Scientist: A phenylalanine on a strand stands out at this site, with a proline-bearing loop and several glutamates nearby. The target is a bacterial Rieske domain-containing protein, and the binder is an 89-residue minibinder.

The target sequence is: MSRENFHKACKVSELKEGVGKRVYLDDEEIAIFKVNEEIFALSNICPHQKARKIHEGFIEDHGVICPLHGWKFDLATGNLAPDRRGLKTYPLKIENGFVFVNVIKKELSW

The starting design is: DPNLSLEQQLDRMERAVGSEAPRARAAIRIIRRLLRAGRLSYRQAARLYRIIIQAVSRAVRLRFERVFERLRMLIYAMARGEFRYLRAQ

A model of the two together, with the target as the first chain:
């Protein structure tokens, strides 16, 4: 069972194409991007050395490049490659011009 | 070096990379040419940056950390639409 934990992150109007926005929601540091009119929410913490830099990342096609070592993560999945996990991603919704991010902490299940 | 332009710092980095990382050297050369011509786009810069940072050794990354910082700041400014000094050299 998933438990919804939506937090108001920012206005949609605050998002500039290809420019990450850092937000802090429920003790998680999250980077929000708008790319080709789609909005994505990913962990701001690059797994390489735990750098808090994803919001400063550069967009290449459908991925975000961490500026420190050039790791490229898929915006939709967070993966480094089809078979290689990377960044946590977060469900989100748009209501009344605001981005709401679901900060669900996954629980172990049977 | 506060007195060196980004293009001059990239020239130094290109020379230091030499034949050790040919993809990085080529990418640095391309960035230098595009900067000099005032024709570097965000898409080009982001792609070339990734090629360079992934291909250079740890020693080169540390030695030229300030150059990489300037490149990151440039690319970030381009993404924000705030970059107008590319033509000033």
């Amino acid at each position: 069972m998933s438990r919804e934990n939506f937090h108001k992150a920012c206005k949609v109007s605050e998002l500039k194409e290809g420019v990450g926005k850092r937000v802090y929601l429920d003790d998680e540091e999250i980077a929000i991007f708008k790319v080709n009119e789609e909005i994505f929410a990913l962990s701001n913490i690059c797994p390489h050395q735990k750098a808090r830099k994803i919001h400063e990342g550069f967009i290449e096609d459908h991925g975000v490049i961490c500026p420190l070592h050039g790791w490229k993560f898929d915006l939709a999945t967070g993966n480094l490659a089809p078979d290689r996990r990377g960044l946590k991603t977060y469900p989100l919704k748009i209501e009344n011009g605001f981005v709401f991010v679901n900060v669900i902490k996954k629980e172990l299940s049977w | 070096d506060p007195n060196l332009s980004l293009e001059q710092q990239l020239d130094r980095m290109e020379r230091a990379v030499g034949s050790e990382a040919p993809r990085a050297r080529a990418a640095i050369r391309i960035i230098r040419r595009l900067l000099r011509a005032g024709r570097l786009s965000y898409r080009q810069a982001a792609r070339l940056y990734r090629i360079i940072i992934q291909a250079v050794s740890r020693a080169v990354r540390l030695r030229f950390e300030r150059v990489f910082e300037r490149l990151r700041m440039l690319i970030y400014a381009m993404a924000r639409g705030e970059f107008r000094y590319l033509r000033a050299q």

How do they meet?

Colleague: Every structure here is computed, and every statement about binding rests on a predicted assessment of the interface rather than a measurement. The binder uses its third and fourth helices to cover the target's Phe58, the loop from Pro67 to His69, and Val19. Each candidate is built from and compared with the template, meaning the best design so far. Mutations are always in the binder.

Scientist: What happens with Arg72 to Leu?

Colleague: That candidate is predicted to bind far more weakly. In the template, Arg72 reaches from helix 4 to lie against the target's Phe58 and Pro67. With leucine there is no reliable placement of the binder, so new contacts can't be described. Arginine offers a long aliphatic stem and a flat, charged tip, a combination that may suit those rings in a way greasiness alone does not.

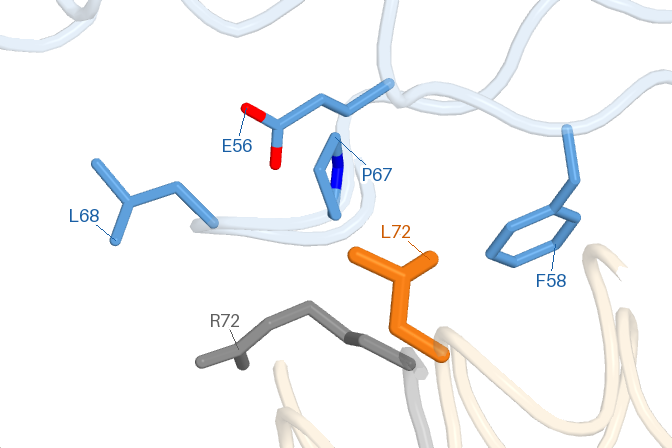
Arg72 to Leu, with the old side chain in gray, the new one in orange, and target residues Glu56, Phe58, Pro67 and Leu68 in blue. Here and below, any dashes link polar atoms that lie close in one sampled model; the description keeps to bonds found in a majority of the models.

Scientist: And Ala46 to Phe together with Gln54 to Arg?

Colleague: The pair comes out behind in the prediction. Both are on helix 3, where Ala46 only grazes the target's Phe58, Ile59 and Ile65, and Gln54 rests on Gly70 and hydrogen-bonds to its backbone. The candidate's position on the target is uncertain. The new ring could crowd the interface, or the glutamine could be missed; this pair cannot separate the two.

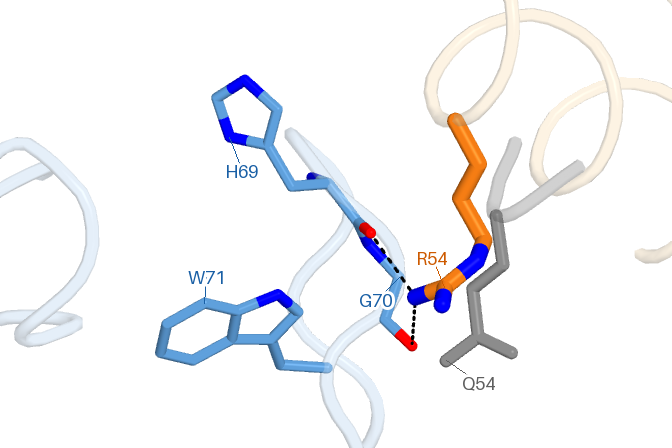
Gln54 to Arg beside target residues His69, Gly70 and Trp71.

Scientist: How does Ala46 to Val fare?

Colleague: It is predicted to bind much more tightly, and becomes the template. Where alanine hardly reaches, valine sits against the target's Phe58, probably filling a small gap with nonpolar surface. Neighbors adjust too: the binder's Arg50 gains a hydrogen bond to the backbone of the target's Gly70, while its Arg47 loses contact with Glu60.

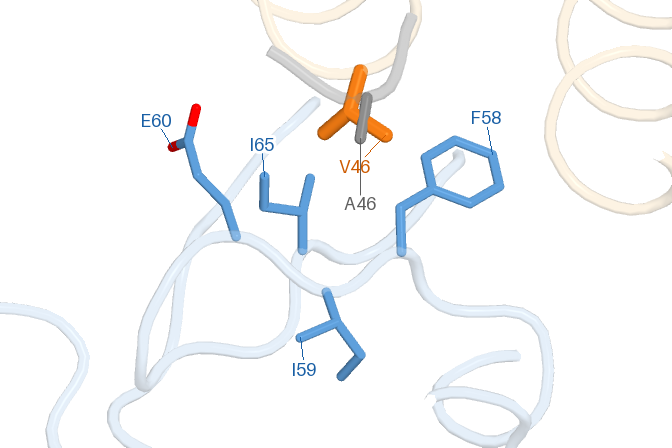
Ala46 to Val among target residues Phe58, Ile59, Glu60 and Ile65.

Scientist: What about Met73 to Phe?

Colleague: The prediction is about level, so the template stays. Neither side chain at this helix 4 position keeps a steady contact with the target. An extra aromatic ring presumably has little to offer without a surface to lie against.

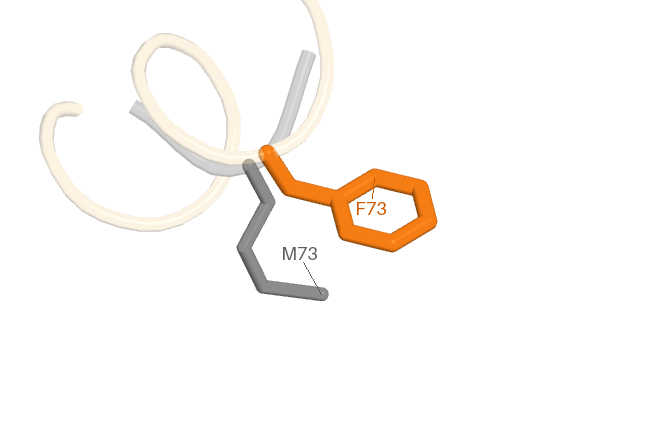
Met73 to Phe, with no target residue close enough to be drawn.

Scientist: Suppose we take Arg43 to Glu?

Colleague: That is computed to be strongly unfavorable. Arg43, on helix 3, forms a salt bridge with the target's Asp61, and the glutamate version finds no dependable binding arrangement. Reversing the charge places an acid near an acidic stretch that also includes Glu60, so repulsion is a plausible cause.

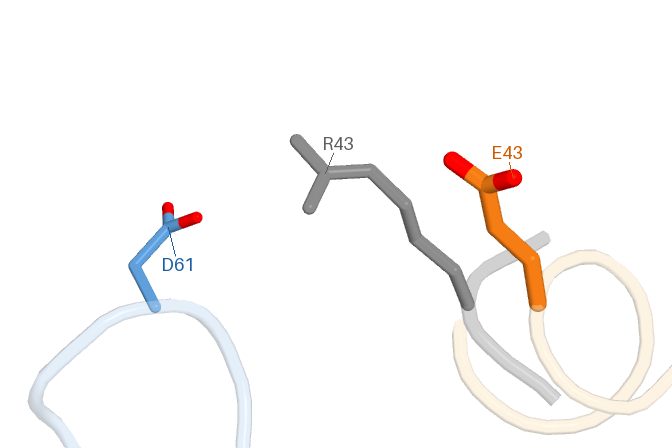
Arg43 to Glu beside the target's Asp61.

Scientist: What does Val46 to Tyr with Arg61 to His do?

Colleague: It comes out far behind in the prediction. The template has Val46 against the target's Phe58, and Arg61, on helix 4, against the target's His69. How the candidate would dock is unclear. Tyrosine may be too large for a space that suits valine, though shortening the side chain at 61 could also contribute.

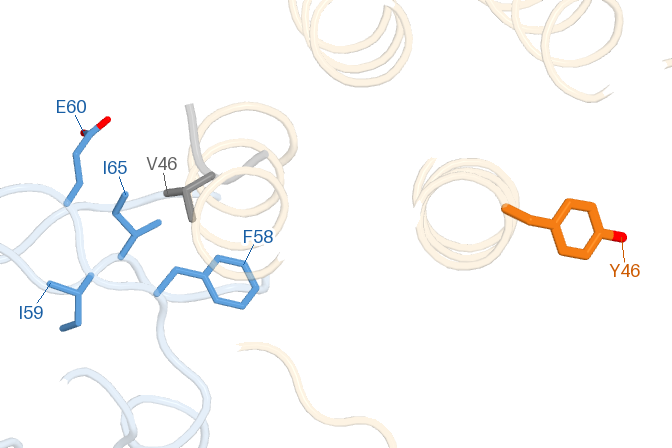
Val46 to Tyr, laid onto the template's pose, with target residues Phe58, Ile59, Glu60 and Ile65.

Scientist: And Ile75 to Trp?

Colleague: Much weaker binding is predicted. Ile75 is part of helix 4's contact with the target's Phe58, and with tryptophan the model cannot place the binder with any certainty. Several binder side chains already surround that ring, so I suspect there is no room for a broad, rigid indole.

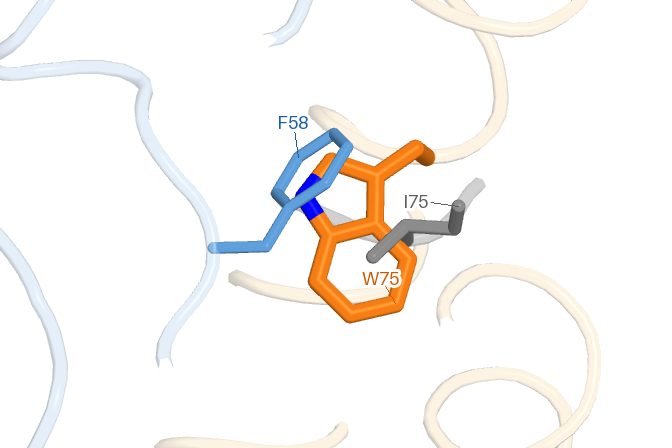
Ile75 to Trp, laid onto the template's pose, next to the target's Phe58.

Scientist: How about Ala79 to Asp?

Colleague: The mutation is computed to be highly unfavorable. Ala79, on helix 4, just brushes the target's loop from Lys16 to Val19, and the aspartate candidate has no well-defined complex. A carboxylate there would probably have to shed water close to Glu17 and the loop's backbone. Even a lightly contacting alanine can matter if its virtue is being small and neutral.

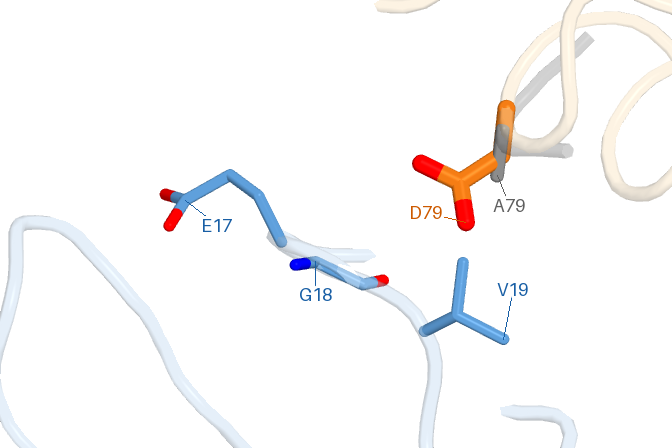
Ala79 to Asp, laid onto the template's pose, near target residues Glu17, Gly18 and Val19.

Scientist: What comes of Tyr49 to Val plus Ile75 to Leu?

Colleague: Together they are predicted to bind far more weakly. Tyr49, on helix 3, lies against the target's Phe58 and Pro67 and hydrogen-bonds to the Pro67 backbone, while Ile75 also touches Phe58. No trustworthy arrangement emerges for the candidate. Valine lacks both the ring and the hydroxyl, which looks costly, but leucine's different branching may share the blame.

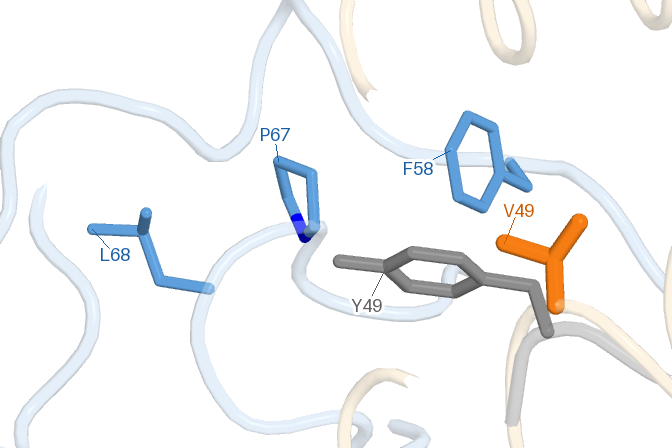
Tyr49 to Val with target residues Phe58, Pro67 and Leu68.

Scientist: Where does Arg72 to Tyr land?

Colleague: Far behind the template in the prediction. Yet tyrosine keeps the contacts with the target's Phe58 and Pro67 and adds a hydrogen bond to its Lys53, while the binder's Ile53 newly touches Leu68. These contacts don't explain the loss. Leucine and tyrosine both remove a positive charge near the target's Glu56, which might matter, but that is an inference.

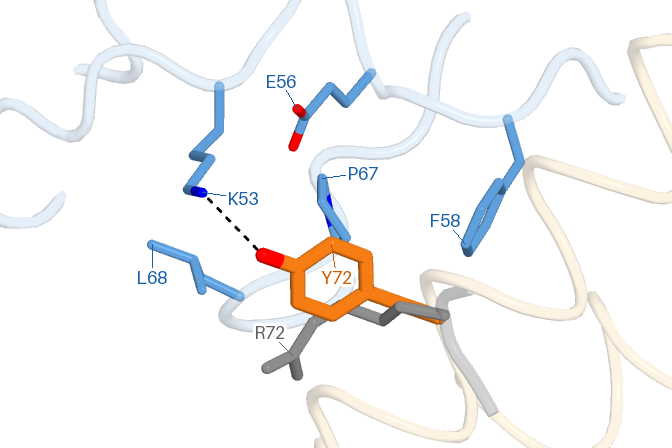
Arg72 to Tyr among target residues Lys53, Glu56, Phe58, Pro67 and Leu68.

Scientist: And Tyr49 to Ile?

Colleague: This is computed to be very unfavorable, and the binder's placement becomes uncertain. Isoleucine is hydrophobic, but it cannot present a flat face to the target's Phe58 and Pro67 or donate a side-chain hydrogen bond to the Pro67 backbone. As a single mutation, it shows that the prediction depends on something tyrosine supplies, although it does not separate ring from hydroxyl.

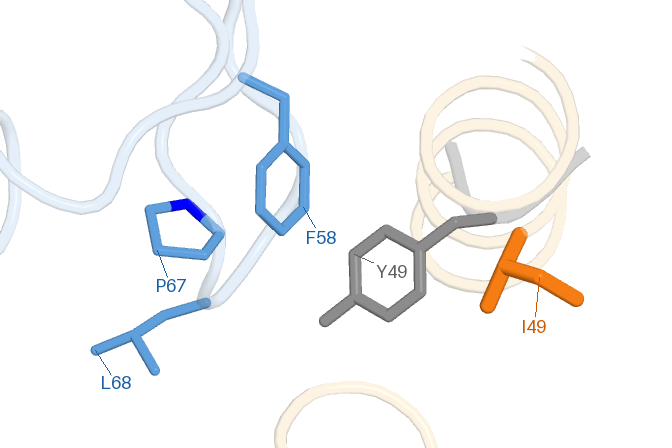
Tyr49 to Ile, laid onto the template's pose, with target residues Phe58, Pro67 and Leu68.

Scientist: What is the effect of Tyr42 to Gln?

Colleague: The candidate is predicted to bind more weakly. Tyr42, on helix 3, hydrogen-bonds to the backbone of the target's Ile59, whereas glutamine makes no lasting contact. Glutamine can form hydrogen bonds too, but it is shorter and more flexible, so it probably fails to hold a donor at that strand.

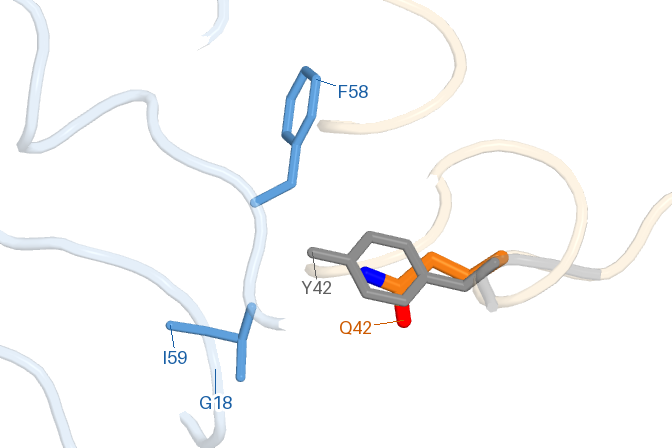
Tyr42 to Gln near target residues Gly18, Phe58 and Ile59.

Scientist: How does Asp1 to Ser with Tyr76 to Arg turn out?

Colleague: It comes out ahead in the prediction, and both mutations enter the template. Position 1, in the terminal loop, has no steady target contact before or after. On helix 4, Tyr76 rests on the target's Val19, while arginine lies against Glu56 instead. A positive side chain beside that acid is the likelier explanation, but neither mutation is tested alone, and both make the binder's net charge more positive.

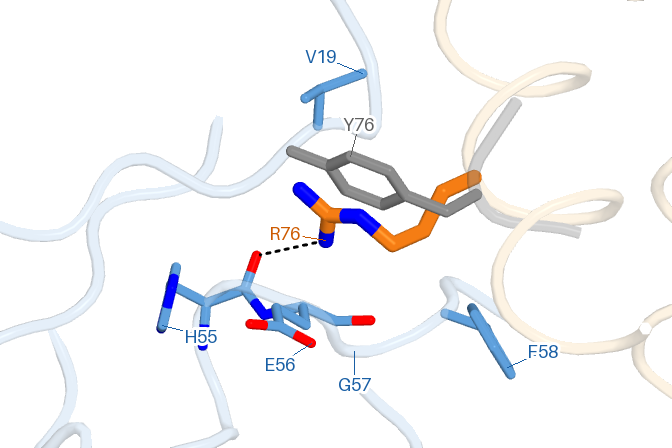
Tyr76 to Arg with target residues Val19, His55, Glu56, Gly57 and Phe58.

Scientist: What about Tyr42 to Lys?

Colleague: The predicted binding is much weaker. The template's hydrogen bond to the backbone of the target's Ile59 depends on Tyr42, and with lysine no credible docking emerges. Lysine has length and a donor group, but its mobile, charged tip seems a poor substitute for a neutral hydroxyl on a rigid ring.

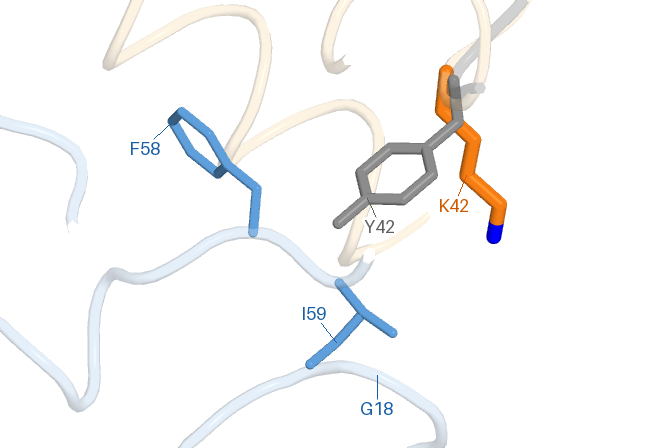
Tyr42 to Lys, laid onto the template's pose, near target residues Gly18, Phe58 and Ile59.

Scientist: And Val46 to Ile combined with Arg76 to Asp?

Colleague: That combination is computed to be strongly unfavorable. Val46 touches the target's Phe58 and Arg76 its Glu56, but the candidate's contacts can't be established. Aspartate would face a like charge, and isoleucine adds a carbon in what may be a snug space. Either could be responsible, so isoleucine alone remains an open question.

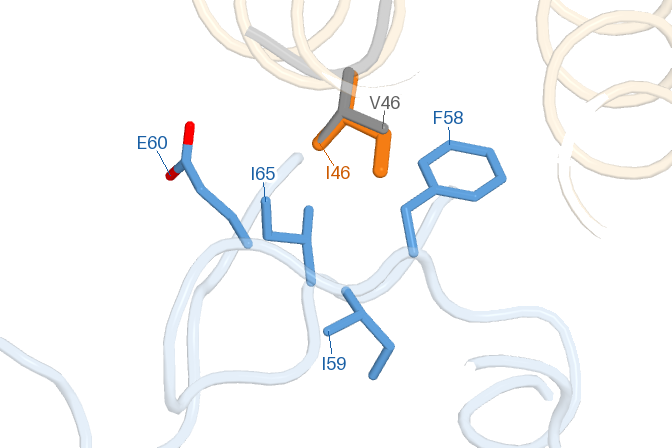
Val46 to Ile, laid onto the template's pose, with target residues Phe58, Ile59, Glu60 and Ile65.

Scientist: How does Tyr42 to Asp compare?

Colleague: It falls far behind in the prediction, with no settled position on the target. Aspartate is short and normally cannot donate a hydrogen bond, so it is unlikely to reproduce tyrosine's link to the target's Ile59 backbone. With glutamine, lysine and aspartate all behind, tyrosine's geometry appears to count for more than polarity, and either charge fares worse than the neutral amide.

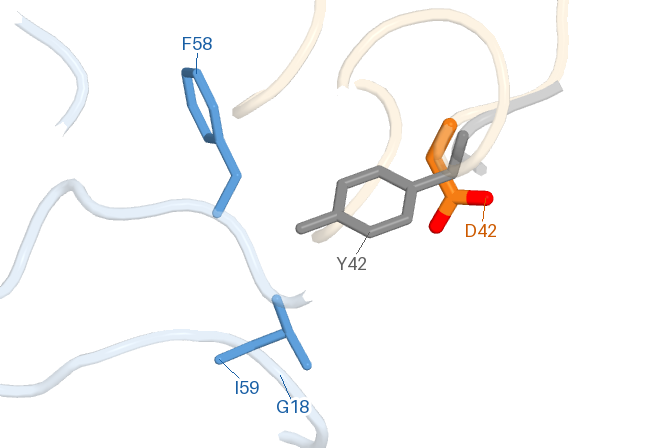
Tyr42 to Asp, laid onto the template's pose, near target residues Gly18, Phe58 and Ile59.

Scientist: What does Gln54 to Arg do by itself?

Colleague: It is predicted to bind more tightly, and is carried into the template. Arginine still lies against the target's Gly70 but gives up glutamine's backbone hydrogen bond. Meanwhile the binder's Arg50 loses both its salt bridge with Glu60 and its like-charge encounter with the target's Lys72. Relief of that repulsion may help, though the contacts give no clear explanation. The result also points to Phe46 as the trouble in the earlier pair, bearing in mind that the template has since changed.

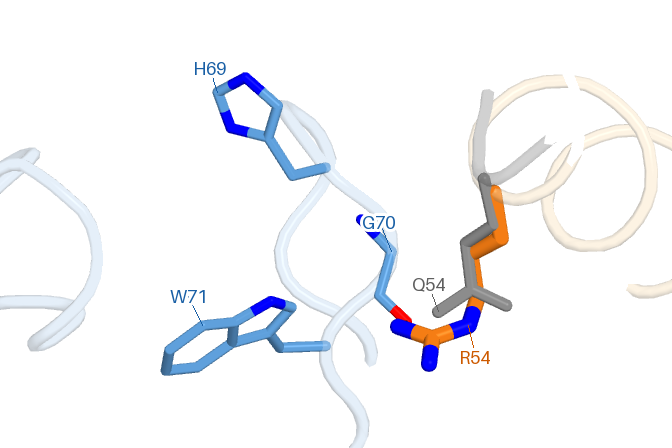
Gln54 to Arg beside target residues His69, Gly70 and Trp71.

Scientist: What happens with Tyr49 to Phe and Arg72 to Leu?

Colleague: A large unfavorable change is computed. Both original residues lie against the target's Phe58 and Pro67, and the modelled complex is unreliable once they are replaced. Phenylalanine keeps the ring but lacks the hydroxyl for bonding to the Pro67 backbone. Since Arg72 to Leu is already far behind alone, this cannot tell us what the hydroxyl is worth.

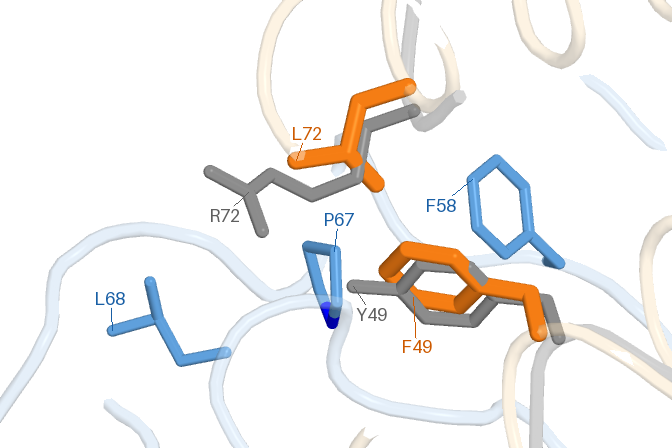
Tyr49 to Phe and Arg72 to Leu with target residues Phe58, Pro67 and Leu68.

Scientist: And Arg43 to Gln with Arg84 to Asp?

Colleague: Predicted binding is essentially unchanged, and the template stands. Neither position 43 nor position 84, in a loop, holds a steady target contact before or after. Since Arg43 no longer bridges to the target's Asp61 in this template and glutamine appears tolerated, glutamate's penalty may come more from adding negative charge than from losing arginine.

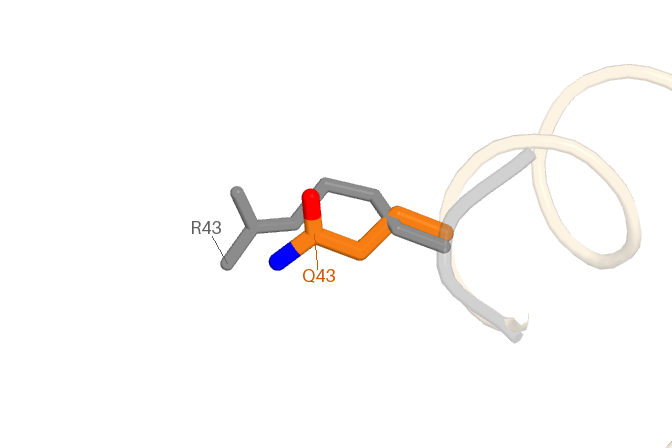
Arg43 to Gln, with no target residue close enough to be drawn.

Scientist: Which design is best overall?

Colleague: The one carrying Asp1 to Ser, Ala46 to Val, Gln54 to Arg and Tyr76 to Arg. It is predicted to bind far more tightly than the start, with a confidently modelled interface in which Arg76 forms a salt bridge with the target's Glu56.

Its sequence is: SPNLSLEQQLDRMERAVGSEAPRARAAIRIIRRLLRAGRLSYRQAVRLYRIIIRAVSRAVRLRFERVFERLRMLIRAMARGEFRYLRAQ

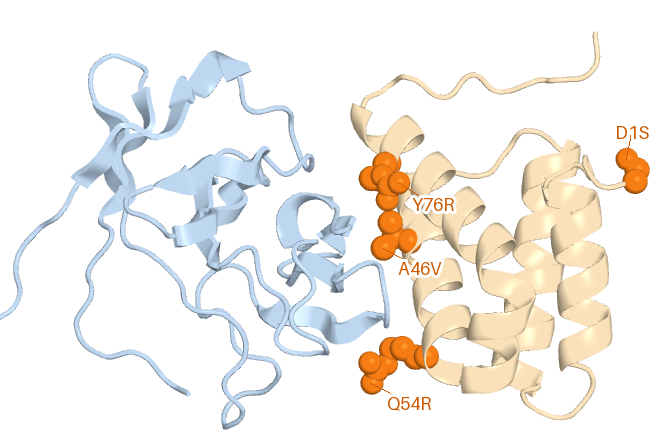
The whole final complex, with the target in pale blue, the binder in pale orange and the side chains that differ from the start as orange spheres.

Scientist: So what does this target want from a binder?

Colleague: The predictions favor a close fit around the target's Phe58, supplied by a compact, branched Val46, an aromatic Tyr49, a long, positive Arg72 and a moderately sized, nonpolar Ile75. They favor tyrosines at 42 and 49 that reach the target's backbone at Ile59 and Pro67, arginine at 54 against Gly70 and, probably, arginine at 76 facing Glu56. The binder's Arg50, Ile53 and Arg61 cover the region around the target's His69 and Gly70, and Arg80 meets Val19, though none is tested alone.

The predictions argue against replacing Tyr42, Tyr49 or Arg72, against tryptophan at 75, and against acids at 43 or 79, where a small, neutral alanine serves. Large rings at 46 and an acid at 76 also look best avoided, although that evidence comes only from paired mutations.